# Mutating a minibinder against ketosteroid isomerase

The target was ketosteroid isomerase from Pseudomonadota.

Target sequence: MRKLLLAAAIALTTFATFSLAQPAVAAETGPAAEEQAIRGIHERMAGLVQARDAGAIKQLYAGDAVLMAPGEKAVVGNEAIGARWARQFGLQDLKFSLRTEQLIVSASGDLAHDRGTYDFAATLRQSPINDTGKYVLVWQKIDGQWKIIADIFNSDPAPAAK

Starting binder sequence: MLKIDYDDAIFKDEEELEEYLKKKFGDLEVEDVIIKDDDYYVARLKAKDEEGREIDVIYTSYKKNGLLNAFFTIYKEED

Modelled complex:
């Protein structure tokens, strides 16, 4: 019995129509607003990875984007990049996170440098697969939407085996 | 510790893919189909090397321009 229709008891005496529904303040423009937009995409990306939604992840990349992973040839085009992500979803217990260290939006608001670290963990059968490292993403605003045009990353050394 | 190798290829159709798989991996089994949607197909495949050790292969494909584009990630245990 799942319905979204739960009328809240509006015990209203809020004759204060002081409402939460103040009209949205017009979005700020300029680099700070664009930075927040890109950070929002990072959060959505985490959800897409959790959902194993390679088709939606593909749409985060520009059609001619390039992904450069360690030990692999460059992957050109968002369809192939989506397939590269989908390949990871064949693993078990997958966990993935990004942490931004620097995000700089150009003065024109249409290009951005995004640098940080990533953490990837998964299992294949009983064997752990771990990769921690650093990335650079280059973003471009295309038709009003931020898209990744270049994605490069490489691993940090594995911890010493004990 | 797992050793990881990558491979990719483009096939005209599923028949050509099946011939390639048989030649490269011999007898293999589809262990699980992880994704099968309009964009991508992802399966975990299982084969064995000459010493009887398991080889796990993650196969991913998508169609583009009428061709089947395939990516393979090959996992082997390393002593």
């Amino acid at each position: 019995m799942r319905k979204l229709l739960l009328a809240a008891a509006i015990a209203l005496t809020t004759f204060a129509t002081f409402s939460l529904a103040q009209p949205a303040v017009a979005a700020e423009t300029g680099p700070a607003a664009e930075e927040q937009a890109i950070r929002g995409i990072h959060e959505r990306m985490a959800g897409l990875v959790q959902a194993r939604d390679a088709g939606a992840i593909k749409q985060l990349y520009a059609g001619d984007a390039v992904l450069m992973a360690p030990g692999e040839k460059a992957v050109v085009g968002n369809e192939a990049i989506g397939a590269r992500w989908a390949r990871q979803f064949g693993l078990q217990d997958l966990k993935f996170s990004l942490r931004t260290e620097q995000l700089i939006v150009s003065a024109s608001g249409d290009l951005a440098h995004d640098r940080g670290t990533y953490d990837f963990a998964a299992t294949l059968r009983q064997s752990p697969i771990n990769d921690t490292g650093k990335y650079v993403l280059v973003w471009q605003k295309i038709d009003g939407q931020w898209k990744i045009i270049a994605d490069i990353f490489n691993s940090d050394p594995a911890p010493a085996a004990k | 510790m797992l050793k990881i190798d990558y491979d990719d290829a483009i096939f005209k159709d599923e028949e050509e893919l099946e011939e390639y798989l048989k030649k490269k991996f011999g007898d293999l089994e589809v262990e699980d189909v992880i994704i099968k949607d309009d964009d991508y197909y992802v399966a975990r495949l299982k084969a064995k090397d000459e010493e009887g050790r398991e080889i796990d292969v993650i196969y991913t494909s998508y169609k583009k321009n009428g061709l089947l584009n395939a990516f393979f990630t090959i996992y082997k245990e390393e002593d």

All structures and binding effects described here were computed by a prediction model, and none was measured at the bench.

## The binder's sheet against the target's 80s helix

The first mutant was T60A, on binder strand 4, where threonine had rested against target A83. Summed up in a word, its predicted binding was better. A60 lay against target A86 and R87, and binder F71 gained target A80, although binder E77 lost its hydrogen bond to target S127. The smaller side chain probably let the sheet settle closer to the helix. This became the working design.

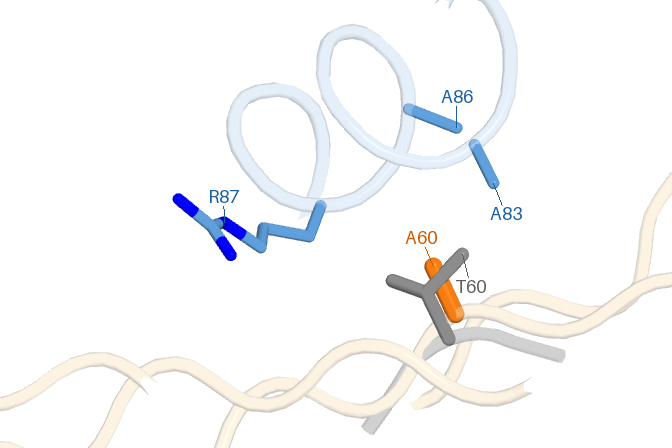
Binder T60A, with the old side chain in gray, the new one in orange, and target A83, A86 and R87 in blue. Only one of the repeated predictions is pictured each time, with dashes for its possible hydrogen bonds; the text counts only contacts that most of the models share.

I34V changed a strand 2 residue that had only grazed target R52, F89 and G90. The predicted binding verdict: improved. V34 packed against target G90, as did binder R44. Glycine leaves the helix backbone exposed, and the shorter valine may have fitted that surface more easily. I34V joined T60A in the working design.

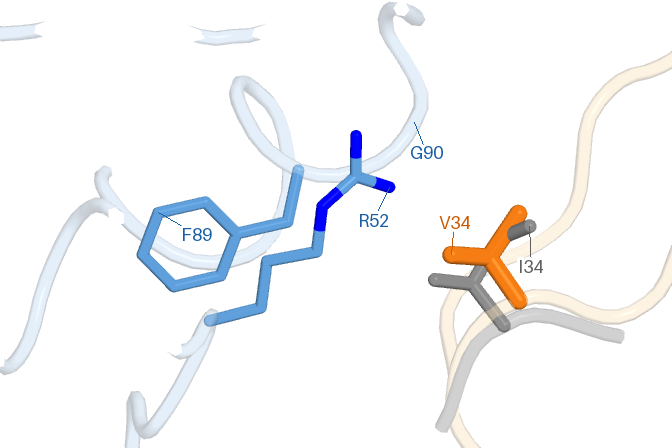
Binder I34V beside target R52, F89 and G90.

E31R+V34I+F71L spanned strands 2 and 5. E31 had formed a salt bridge with target R125, V34 had touched target G90, and F71 had covered target V75, A80 and A83. For the modelled complex, this was an affinity-reducing change. R31 hardly reached target R125, I34 still met target G90, and L71 lay on target A83, R84 and R87. Replacing a salt bridge with like charges and undoing I34V were both plausible costs, but their shares could not be separated.

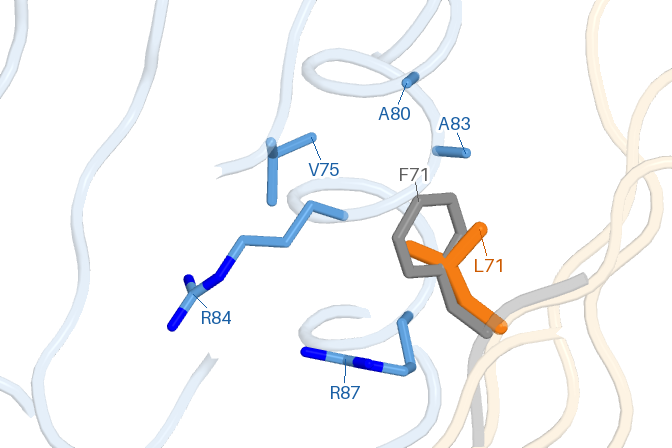
Binder F71L with target V75, A80, A83, R84 and R87.

## The binder's loop and strands 4 and 5

D39E lengthened a loop residue that had paired with target K58. In a word, the predicted effect was neutral. E39 kept the salt bridge, suggesting that either acidic side chain could reach the flexible lysine. The working design retained D39.

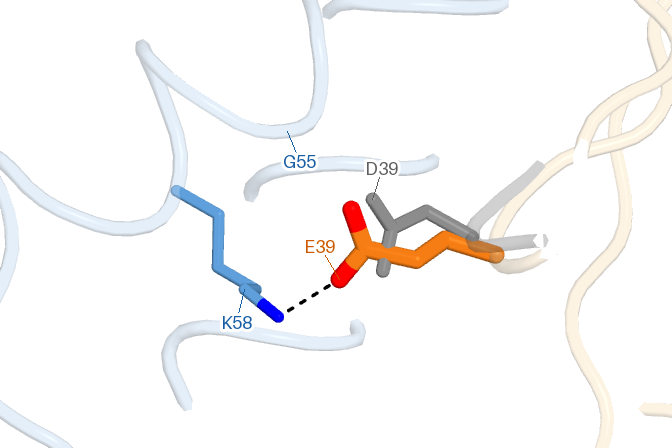
Binder D39E near target G55 and K58.

Y62A removed a strand 4 ring that had lain across target E79, A80 and A83. The verdict on computed binding: greatly worsened. Alanine scarcely reached the helix, and the salt bridges from binder D39 to target K58 and from binder K64 to target E79 disappeared. The broad ring probably both covered the start of the helix and steadied the surrounding contacts.

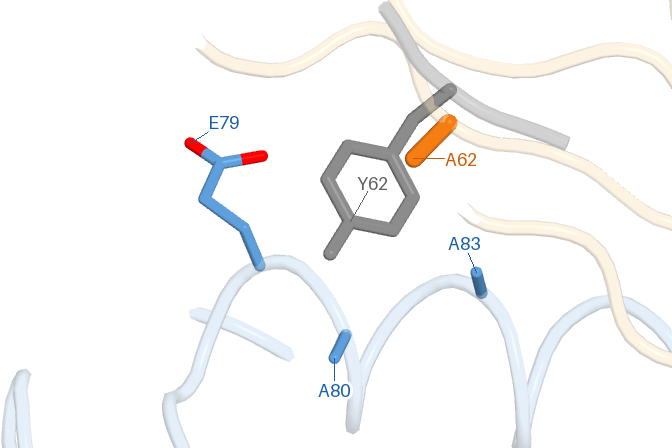
Binder Y62A with target E79, A80 and A83.

D56Y+I58N+Y62G ran along strand 4. D56 had touched target L124 and formed a salt bridge with R125, I58 had met target R87, G90 and L91, and Y62 had covered the start of the helix. For the complex, the combination was predicted to reduce affinity sharply. No reliable binding arrangement emerged, so new contacts could not be read. Losing a charge pair and much nonpolar packing together was a likely cause.

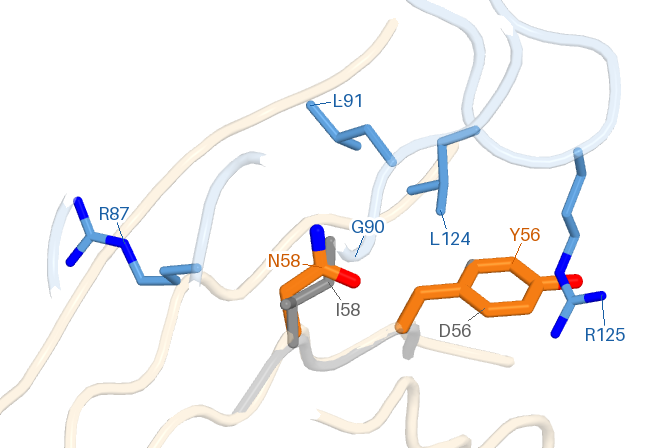
Binder I58N and D56Y, overlaid on the working design's pose, with target R87, G90, L91, L124 and R125.

F72P altered a strand 5 residue that had only brushed target R87. My one-word summary of the prediction was worse. P72 made equally little contact, but the binder shifted and its F71 lost target V75. Proline lacks the backbone NH used in strand pairing, so it may have distorted the sheet.

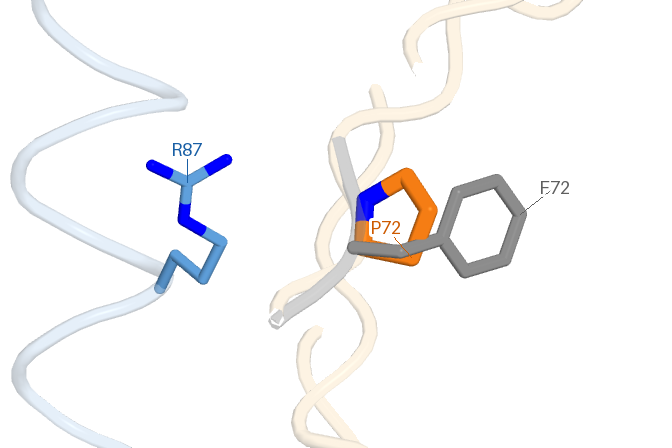
Binder F72P near target R87.

I58V trimmed the strand 4 side chain that had nestled against target R87, G90 and L91. The modelled binding verdict: worsened. V58 kept target R87 and G90 but no longer reached L91, suggesting that isoleucine's extra carbon supplied useful hydrophobic contact. The working design still carried only T60A+I34V.

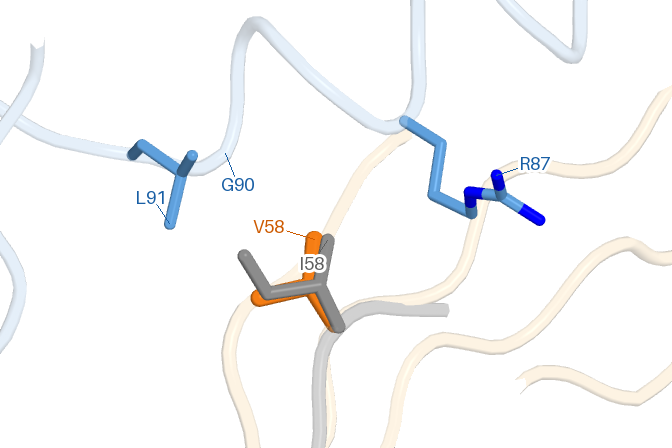
Binder I58V against target R87, G90 and L91.

## Around the ends of the target helix

Y6F+R44A+F71W involved strands 1, 3 and 5. Y6 had touched target E72 and R87, R44 had hydrogen-bonded to the target's G90 backbone and leaned on Q92, and F71 had met target V75, A80 and A83. In complex with the target, this mutant was expected to lose a great deal of affinity. F6 and W71 kept their predecessors' partners, whereas A44 had no stable contact. That pointed toward R44A, although the mutation was never tested alone.

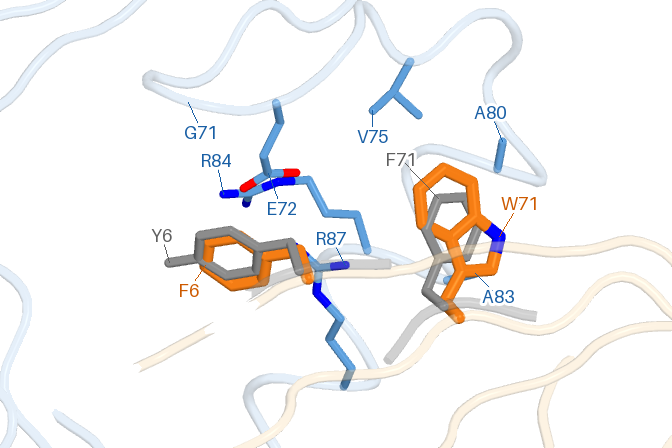
Binder F71W and Y6F with target G71, E72, V75, A80, A83, R84 and R87.

Y62N put a small amide in place of the ring on target E79, A80 and A83. Put briefly, predicted binding was far worse. N62 barely met the helix, and binder E31 and D39 lost their salt bridges to target R125 and K58, respectively. As with alanine, the side chain seemed too small to replace tyrosine's packing surface.

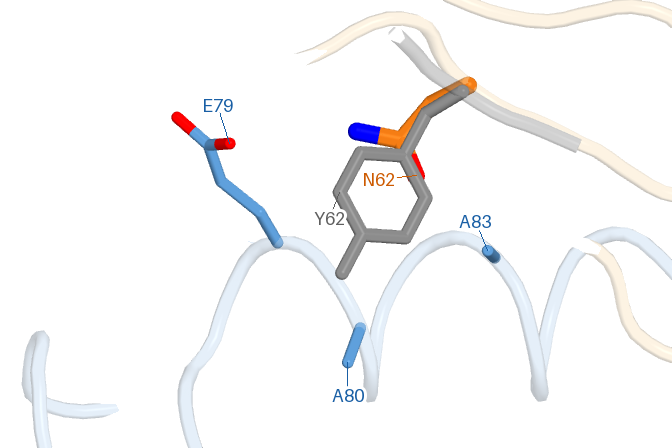
Binder Y62N beside target E79, A80 and A83.

Y40E replaced a loop tyrosine that had contacted target A54, E79, G82, A83 and A86 and hydrogen-bonded to the E79 backbone. The predicted verdict for binding: much worsened. E40 merely grazed target A54, binder I35 lost target F89, and the salt bridges to target K58 and E79 broke. Glutamate probably could not fill this largely nonpolar patch, and its charge may have been unwelcome near target E79.

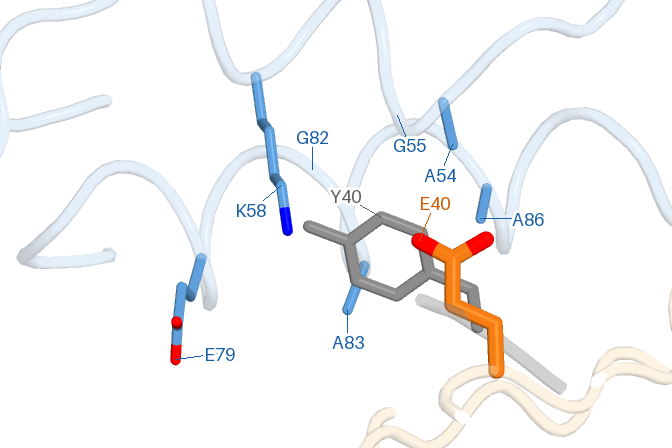
Binder Y40E among target A54, G55, K58, E79, G82, A83 and A86.

D8Q+I58P+F72H changed strands 1, 4 and 5. D8 and F72 had only skimmed target K73 and R87, respectively, while I58 had sat against target R87, G90 and L91. For the computed complex, this was a strongly affinity-reducing change. The binder could not be placed with confidence. Proline within strand 4 was a reasonable suspect, given the cost of even valine there, but the other mutations may have contributed.

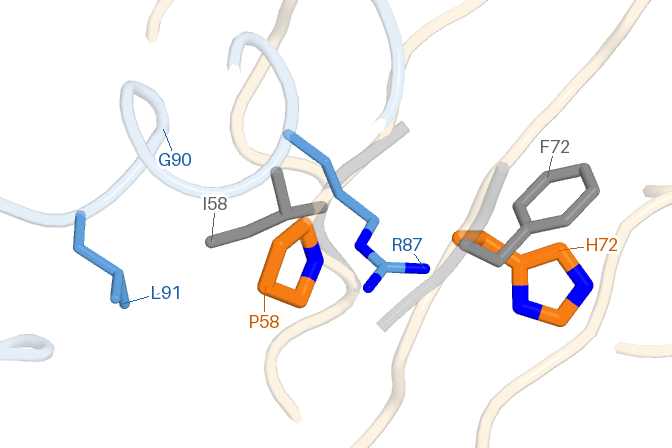
Binder I58P and F72H, superimposed on the working design's pose, with target R87, G90 and L91.

## The flanks and middle of the interface

Y6H swapped the strand 1 ring that had rested on target E72 and R87. If the prediction needed one word, it was neutral. H6 kept both partners, so a smaller ring apparently sufficed. The working design retained Y6.

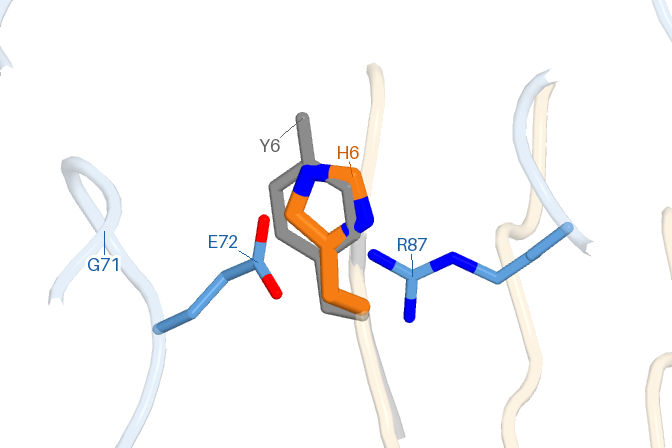
Binder Y6H, with the earlier binder overlaid on the new pose, near target G71, E72 and R87.

D39Y exchanged the loop's partner for target K58 for an aromatic residue. The computed binding verdict: worsened. Y39 hardly touched the lysine, and the salt bridge was gone. Together with D39E, this suggested that negative charge mattered here more than exact length.

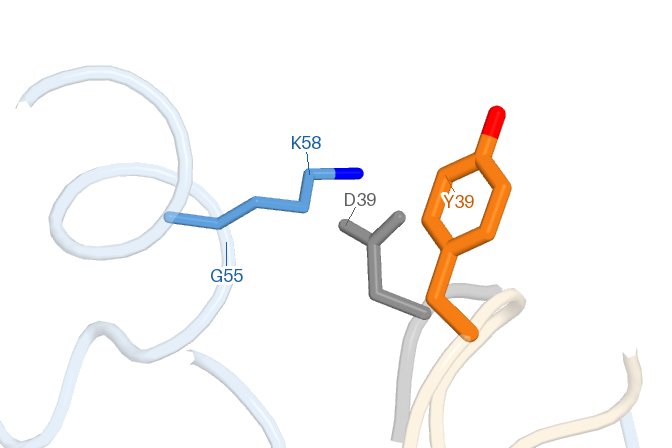
Binder D39Y beside target G55 and K58.

V42T+R44V+F71L changed strands 3 and 5. V42 had touched target A86, R44 had contacted target Q92 and hydrogen-bonded to the G90 backbone, and F71 had covered target V75, A80 and A83. For the binder in complex, the combination was predicted to enhance affinity. T42 kept its packing on target A86 and added a hydrogen bond to that residue's backbone, V44 rested on target G90, and L71 met target A83 and R84. Binder I35 also gained target A86, and binder A60 gained target A83.

Threonine's hydroxyl on a valine-sized frame may have helped, but no mutation could be credited alone. F71L had also appeared in a poorer mutant, and the R44 hydrogen bond was evidently dispensable in this setting. All three mutations entered the working design.

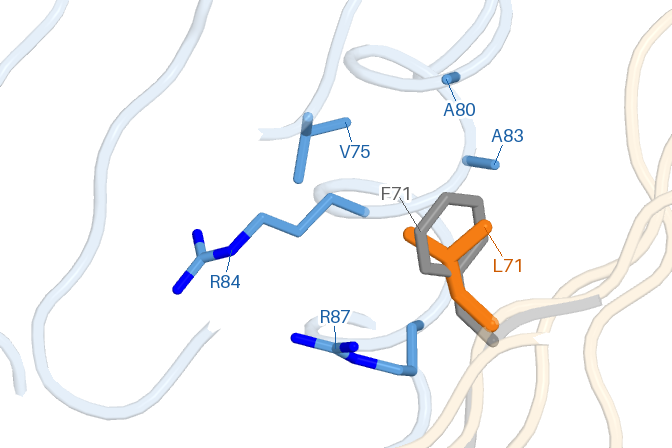
Binder F71L beside target V75, A80, A83, R84 and R87.

## The whole interface

The best design overall carried I34V+V42T+R44V+T60A+F71L. It was predicted to bind far better than the starting design, with a confidently modelled interface.

Final binder sequence: MLKIDYDDAIFKDEEELEEYLKKKFGDLEVEDVVIKDDDYYTAVLKAKDEEGREIDVIYASYKKNGLLNALFTIYKEED

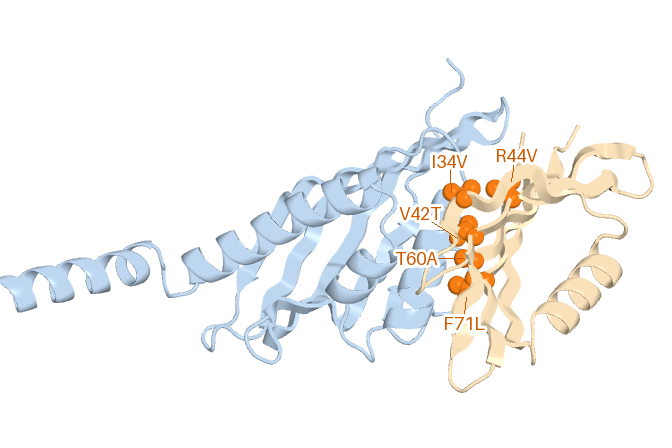
The final complex, with the target in pale blue, the binder in pale orange, and side chains that differ from the start as orange spheres.

The predictions favored a sheet fitted closely to the target helix around A83, A86 and G90. Compact binder residues suited that surface: A60 and V34 individually, and T42, V44 and L71 as a group. Large rings at binder Y40 and Y62 appeared to anchor the interface, while I58 supplied the reach to target L91. Binder position 39 preferred an acid opposite target K58, and position 6 accepted tyrosine or histidine. Acidic binder residues also stayed paired with target R125, though none was tested alone.

The predictions disfavored shrinking binder residues 58 or 62, putting glutamate at 40, replacing the acid at 39 with tyrosine, and introducing proline into the strands.